The target is a bacterial SRPBCC family protein, possibly just one domain of it. The site of interest combines a largely hydrophobic helical stretch with strands and loops that carry several charged side chains.

Target sequence: MSIHFEHSILVPQSPDDVFATLDDFSATPKWLERCTGIEKLEPGPNSEGQALRYSYLEHGRAGVMEGRISVREPGRRLSMIYVDKMMQVTVDFRMALHNDGTELTHAVTIEPKTFFARLFSPMLRRQLPKQTVGAMEKLRGYLASISMKA

The starting minibinder has 71 residues and two helices: HILTKAEADEAEDARLYLLAKALLPIVQRFVREARAVVEANGPENTEDVERLEYAEAEENGLLRIIEIYEN

A model of the two together, with the target as the first chain:
């Protein structure tokens, strides 16, 4: 049984600029509150299948998920799958041209793998929209901040 | 006395939180016991290791539930 939520925002930056920001994993901790890092486990340009390590800190508790880029379509879509023993999390970003800017859609899918993750899924389902909307607002602010620099 | 959906959801989340808090020390004891078995028998016994890994995953699940609620 999976938990799914998606949310769309309009931003004035172009789809290529939004994609470039999302594709820069070194920048992710600057806008994604719980993320402390995303490490590429192999050198070279980003590509589908690129192995990743996602590091996070939640209320003083550090953790790691192993992941990979599952879809990479420059300027249109970027998706990653992250896995630990408790759950699989799919993050998906889709960009569509909207006037001179972008309609950015972020989808998150959680597949619980443990008994307690499934038992507590009603709580997870209610919290996912809040976290997803909050992350998108932080991203909006970050995009605005780097656009003003130019 | 009919609760709104928001009030019923908050009550359910509070009950789930208290349950997770109550279960955590029990699961942590099981993790310690499973780890002791792996230490005694060696990591080559895959059944023991799998039992430990499952217990650790359940502990991490409870910890994440607690963290989400306490946000």
């Amino acid at each position: 049984m999976s938990i799914h939520f998606e949310h769309s925002i309009l931003v004035p930056q172009s789809p290529d600029d939004v994609f470039a920001t999302l594709d820069d994993f070194s920048a992710t901790p600057k806008w994604l509150e719980r993320c402390t890092g995303i490490e590429k486990l192999e050198p070279g340009p980003n590509s589908e299948g690129q192995a990743l390590r996602y590091s996070y800190l939640e209320h003083g508790r550090a953790g790691v998920m192993e992941g990979r880029i599952s879809v990479r379509e420059p300027g249109r879509r970027l998706s990653m799958i992250y896995v630990d023993k408790m759950m699989q999390v799919t993050v998906d970003f889709r960009m569509a041209l909207h006037n001179d800017g972008t309609e950015l859609t972020h989808a998150v899918t959680i597949e619980p793998k443990t008994f307690f993750a499934r038992l507590f899924s009603p709580m997870l389902r209610r919290q996912l929209p809040k976290q997803t909307v909050g992350a998108m607002e932080k991203l909006r602010g970050y995009l605005a901040s780097i656009s003003m620099k130019a | 006395h009919i609760l709104t959906k928001a009030e019923a959801d908050e009550a359910e989340d509070a009950r789930l939180y208290l349950l997770a808090k109550a279960l955590l020390p029990i699961v942590q004891r099981f993790v310690r016991e499973a780890r002791a078995v792996v230490e005694a028998n060696g990591p080559e016994n895959t059944e023991d290791v799998e039992r430990l890994e499952y217990a650790e995953a359940e502990e991490n699940g409870l910890l994440r539930i607690i963290e989400i609620y306490e946000n």

All structures here are computed, and each effect comes from scoring a modelled interface, not from a measurement. Each variant is made from the best design so far. Substitutions are always in the binder, and target residues are labelled as such.

## Variant 1: D13N, E53K, E67S

Three acidic side chains are replaced across both helices. The starting design has no reliable pose, so their contacts are unknown. Predicted binding is reduced, with no pose to explain why, and the start stays.

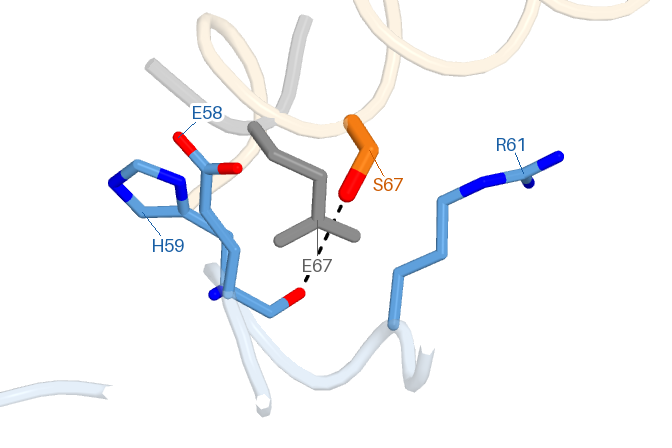
E67S near target E58, H59 and R61, with the old side chain gray, the new one orange and target residues blue. Throughout, dashed lines are the polar contacts of just the one model drawn; a bond that most other predictions lack is treated as absent in the text.

## Variant 2: L19E, V27N

Two hydrophobic residues of helix 1, neither with a known partner, become polar. Predicted binding is essentially unchanged. The binder still cannot be placed with confidence, and neither substitution is kept.

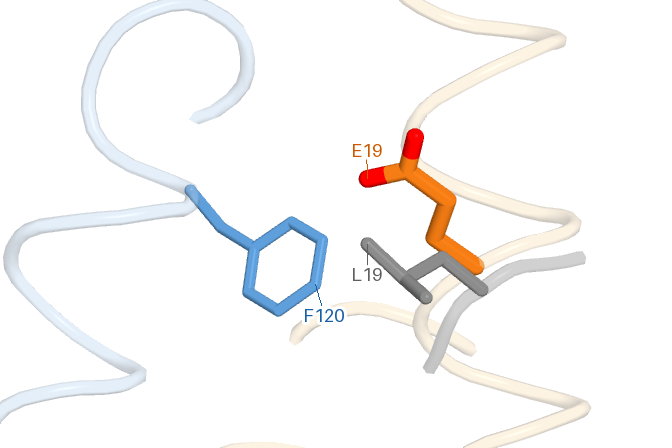
L19E beside target F120.

## Variant 3: D9M, L62F, I68N

Helix 1 loses a charge, while helix 2 gains an aromatic ring and an amide. This variant is inferior by the score and is dropped. Its placement is too uncertain to suggest a cause.

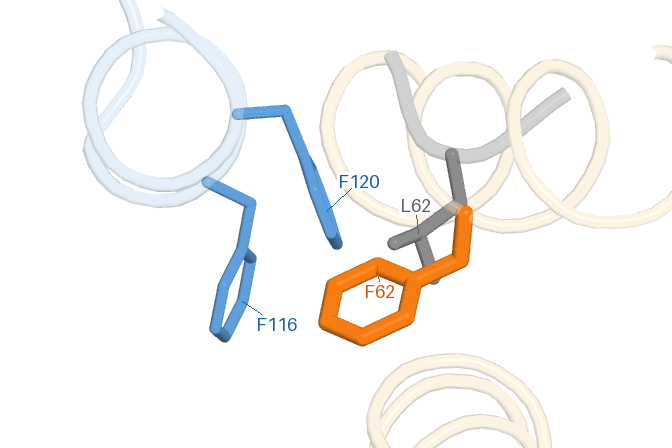
L62F with target F116 and F120.

## Variant 4: E12D, L16F

On helix 1, an acid is shortened and a leucine becomes aromatic. The score barely moves and no dependable pose emerges, so the start remains the best design so far.

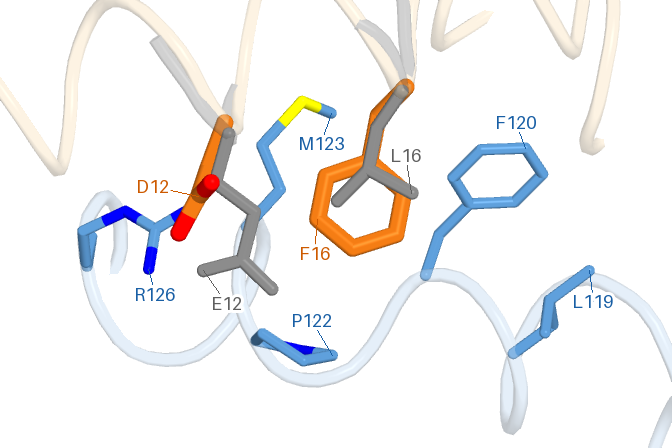
L16F and E12D near target F120, P122, M123 and R126.

## Variant 5: E12P, L19V, L63W

Proline and valine enter helix 1, and a bulky tryptophan enters helix 2. The result is a predicted loss, and all three are discarded. Proline may disturb the helix, but there is no trustworthy complex to check.

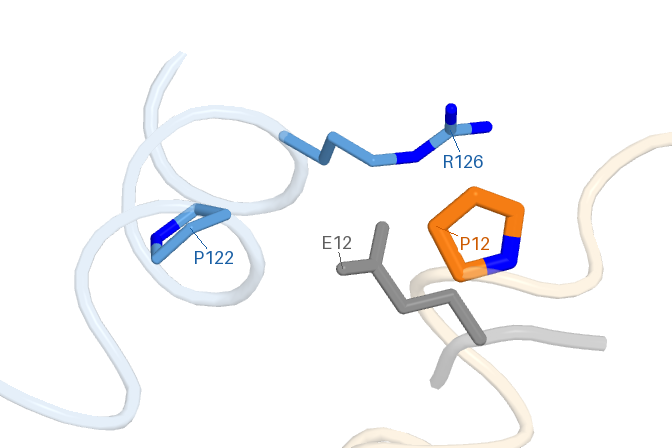
E12P near target P122 and R126.

## Variant 6: D13M, L16I

An aspartate on helix 1 turns hydrophobic, and a nearby leucine becomes beta-branched. Predicted binding is reduced, again without interpretable contacts, and the start is retained.

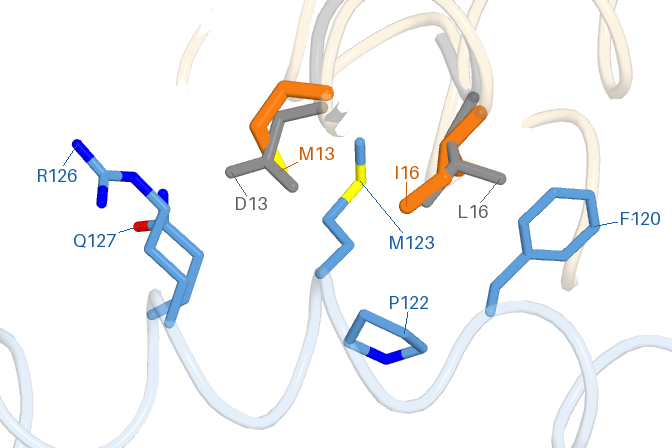
L16I and D13M with target F120, M123 and R126.

## Variant 7: G61Q, I68V

On helix 2 of the still unplaced binder, glycine becomes glutamine and isoleucine shrinks to valine. The predicted gain is large, and both carry forward.

A credible pose appears, with Q61 against target M86 and V68 against target Q127. Replacing glycine plausibly steadies the helix and adds packing surface, though neither substitution is tested alone.

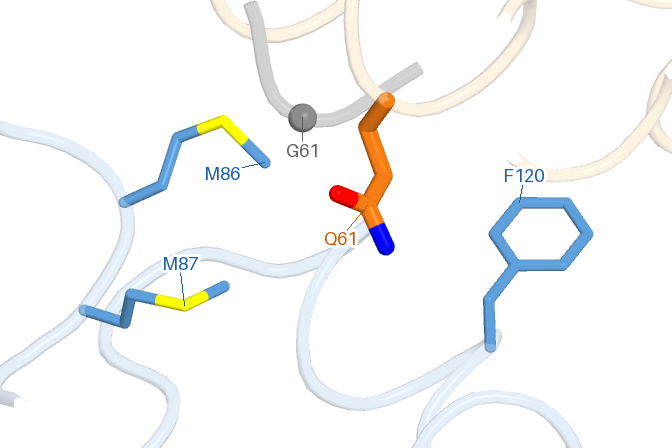
G61Q among target M86, M87 and F120.

## Variant 8: E67D, V68F

E67, resting on target H59, is shortened, and V68, on target Q127, is enlarged. Predicted binding is improved, making this the best design so far.

D67 adds a hydrogen bond to target H59, while F68 reaches target L124 as well as Q127. Either the polar bond or the ring's wider hydrophobic coverage could account for the gain. Binder E53 also picks up a salt bridge to target K85.

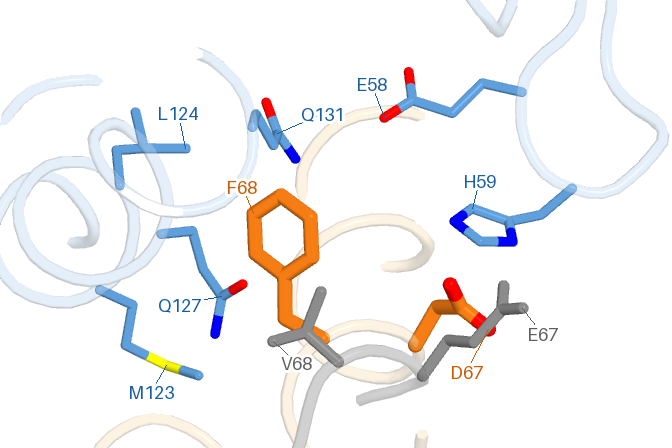
V68F and E67D with target H59, L124 and Q127.

## Variant 9: A57S, Y69R

Before substitution, A57 sits against target K85 and M86, and Y69 against target M123. The pair brings a large predicted loss and is not kept.

S57 retains only target K85, R69 finds no stable partner, and binder E59 loses its salt bridge to target R61. Poorer packing on the two methionines may contribute in this background.

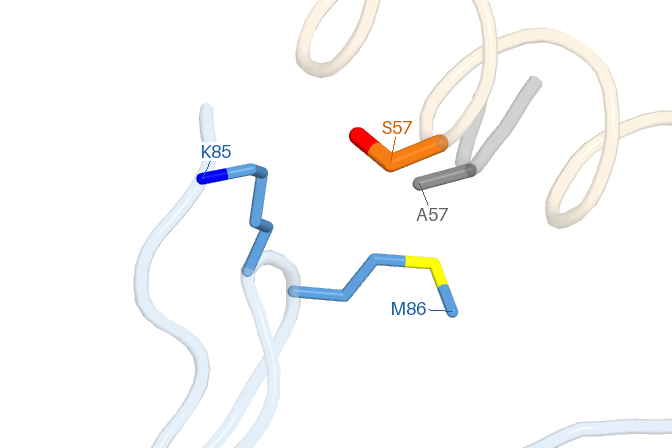
A57S beside target K85 and M86.

## Variant 10: A55L, A57S

A55 has no consistent target contact, whereas A57 touches target K85 and M86. Replacing both is inferior by the score, so the alanines stay.

L55 stays off the interface, and S57 keeps only target M86. Binder E50 and Y54 also lose their hold on that pair of target residues, which suggests a loosened patch.

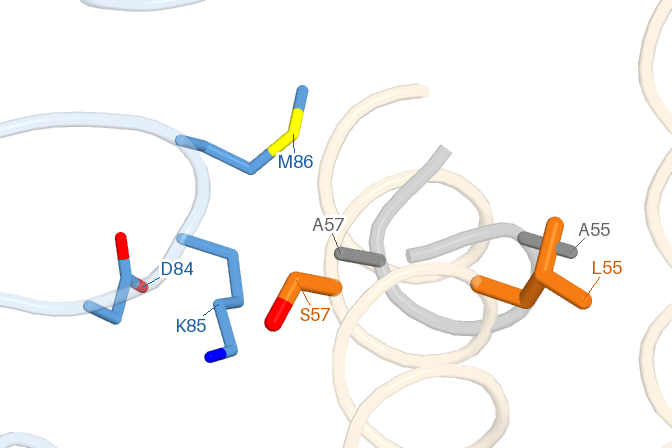
A57S and A55L near target D84, K85 and M86.

## Variant 11: A20T, L63F, F68H

All three old residues are at the interface: A20 on target F120, L63 on target R61, and F68 on target L124 and Q127. Predicted binding is sharply reduced, and the variant is rejected.

The pose is no longer reliable. Crowding at positions 20 or 63, or a more polar ring at 68, could each be responsible.

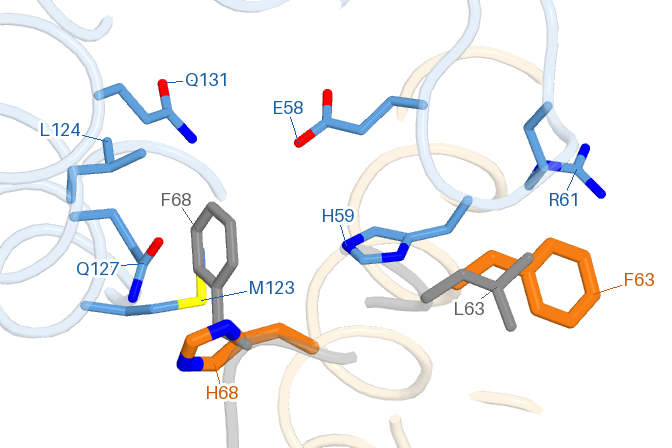
F68H and L63F with target H59, R61, L124 and Q127.

## Variant 12: L16M, E58L, D67N

L16 lies on target F120, P122 and M123, binder E58 on target F116, and D67 hydrogen-bonds to target H59. Changing them gives a predicted loss, and nothing carries forward.

M16 keeps the same partners, L58 adds target M86, and N67 moves its hydrogen bond to target E58. Binder L19 comes away from target L119 and F120, which may outweigh the additions.

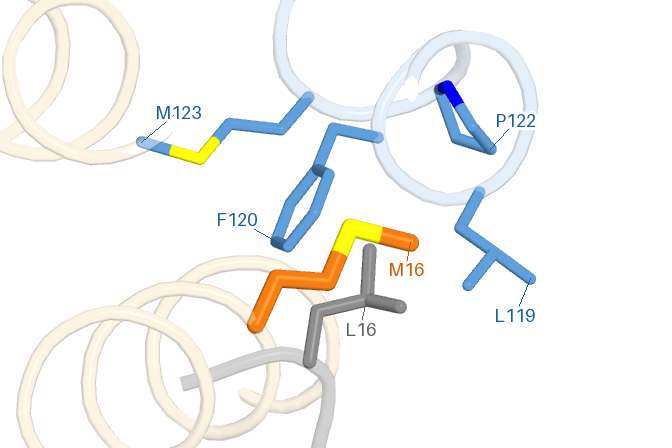
L16M against target L119, F120, P122 and M123.

## Variant 13: H1S, A6E, E58Q

H1 and A6, near the N terminus, make no lasting target contact, while binder E58 leans on target F116. This variant is superior by the score, and all three substitutions are adopted.

Q58 touches target M86 and F116, and binder L63 and I66 now meet target H59. A neutral amide may suit the hydrophobic patch better than an acid. Still, L58 reaches the same partners in the inferior variant 12, so those contacts guarantee nothing.

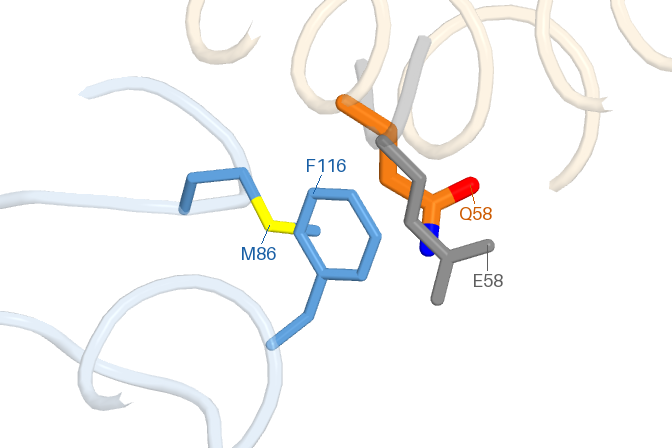
E58Q with target M86 and F116.

## Variant 14: F30Q, Y69R

Two aromatics are replaced: F30, which has no regular target partner, and Y69, which contacts target M123. Predicted binding is reduced, and both are set aside.

R69 only grazes target M123, and Q30 stays clear of the target. Losing F30 might weaken the binder's own core, which interface contacts cannot show.

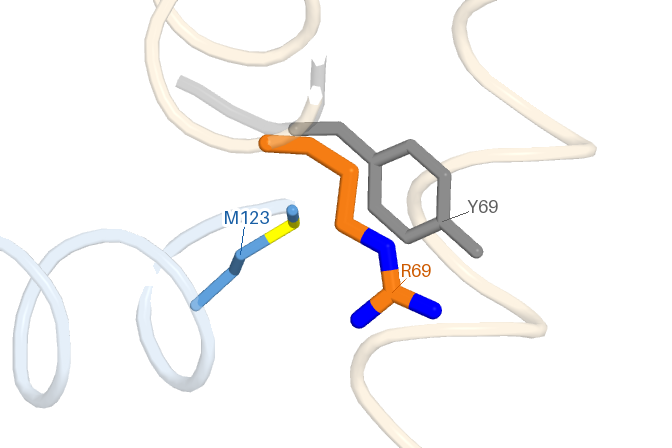
Y69R beside target M123.

## Variant 15: E50K, A57S, Y69R

E50 forms a salt bridge with target K85, A57 touches target D84, K85 and M86, and Y69 meets target M123. The variant is far inferior by the score and goes no further.

K50 loses the bridge and S57 hardly reaches target K85, although R69 keeps target M123. Reversing a charge next to a lysine is a likely cost.

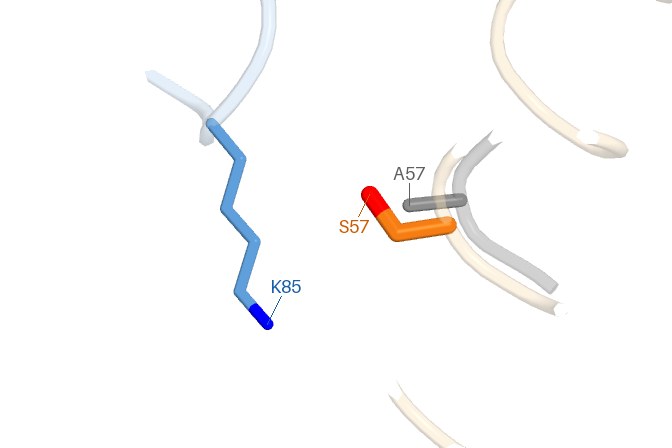
A57S near target K85, with the old binder laid onto the new pose.

## Variant 16: A57S, Y69R

The same two substitutions, starting from the same contacts, now come without E50K. Predicted binding is about unchanged, and variant 13 remains the best design so far.

S57 skims target K85 and M86, and R69 lies on target M123. This implicates E50K in the previous loss. The pair is very costly in variant 9, so its effect appears to depend on the surrounding sequence.

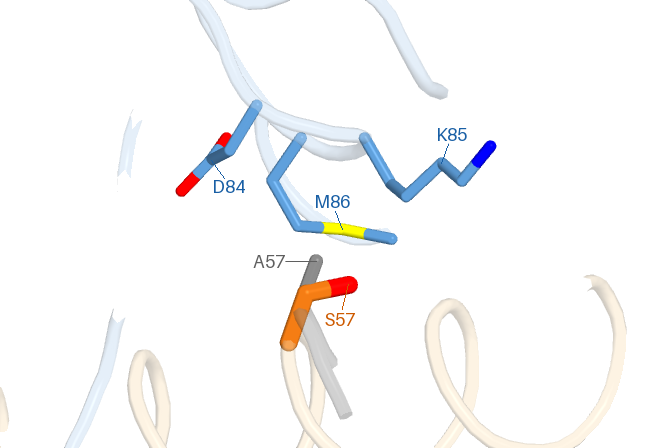
A57S with target D84, K85 and M86.

## Variant 17: D13E, N60L, I66P

D13 touches target M123 and pairs with target R126, N60 hydrogen-bonds to target Y56, and I66 rests on target H59. A large predicted loss follows, and the set is dropped.

E13 preserves its salt bridge, but L60 shifts to target R61, A62 and G63, and P66 leaves the interface. A proline within helix 2 and the missing hydrogen bond are both plausible causes.

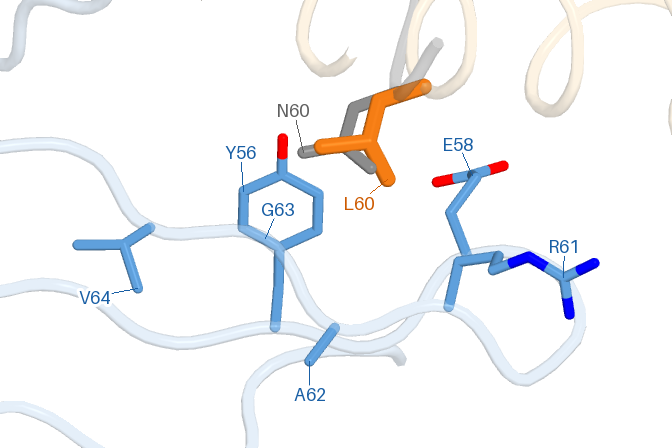
N60L near target Y56, R61, A62 and G63.

## Variant 18: P25R, A57S, Y69R

P25 sits in helix 1 without a target partner, A57 contacts target D84, K85 and M86, and Y69 contacts target M123. Predicted binding is improved, and all three are kept.

Neither R25 nor S57 steadily touches the target. R69 spans target M123 and Q127, and binder Q61 gains a hydrogen bond to target T114. Only P25R separates this from variant 16, so it earns the credit in this background, probably because removing proline regularizes the helix.

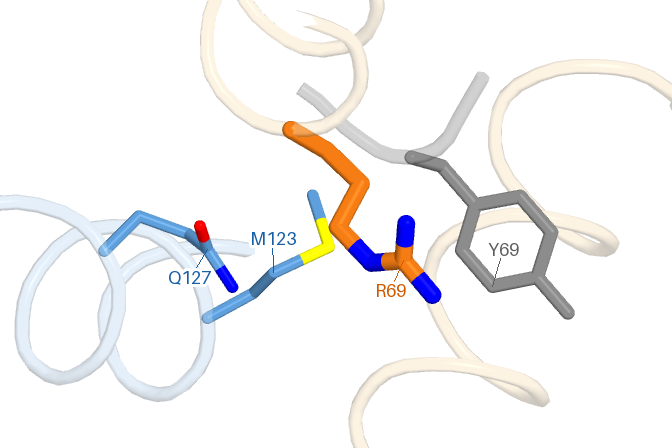
Y69R with target M123 and Q127.

## Variant 19: A20G, Q61Y

A20 lies against target F120, while Q61 touches target M86 and hydrogen-bonds to target T114. Predicted binding is greatly reduced, so neither substitution stays.

G20 scarcely reaches target F120. Y61 spreads across the hydrophobic patch but gives up the bond to target T114, and binder R64 loses its salt bridge to target E58. The ring may displace its neighbours, or glycine may loosen helix 1.

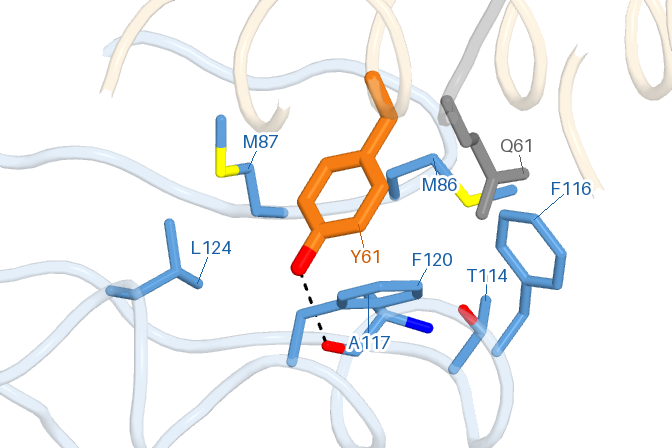
Q61Y among target M86, T114, F116, A117 and F120.

## What the predictions favor

The overall best is variant 18, far superior to the start by the score and with a confidently modelled interface. It carries H1S, A6E, P25R, A57S, E58Q, G61Q, E67D, I68F and Y69R.

Final sequence: SILTKEEADEAEDARLYLLAKALLRIVQRFVREARAVVEANGPENTEDVERLEYAESQENQLLRIIDFREN

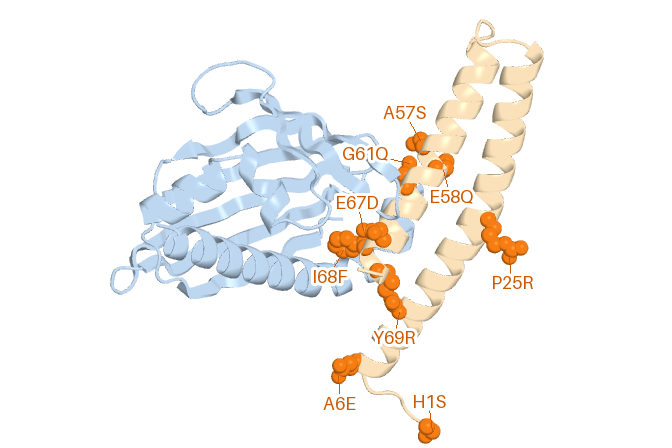
The final complex, with the target pale blue, the binder pale orange and side chains that differ from the start as orange spheres.

The predictions favor a hydrophobic centre, with binder L16, L19, A20, L23, L62 and I65 covering target F116, F120 and M123. Beside it, they favor glutamines at 58 and 61, and a phenylalanine at 68 reaching target L124 and L128.

Around that centre, the models pair opposite charges. Binder D9, E12 and D13 meet target R126, E59 meets target R61, R64 meets target E58 and D84, and D67 meets target R34. These roles are read from the modelled complex, without individual tests.

The predictions disfavor proline or glycine within the helices and a lysine at 50 facing target K85. Tyrosine at 61, histidine at 68 and leucine at 60 also deserve caution, though each appears only alongside other substitutions.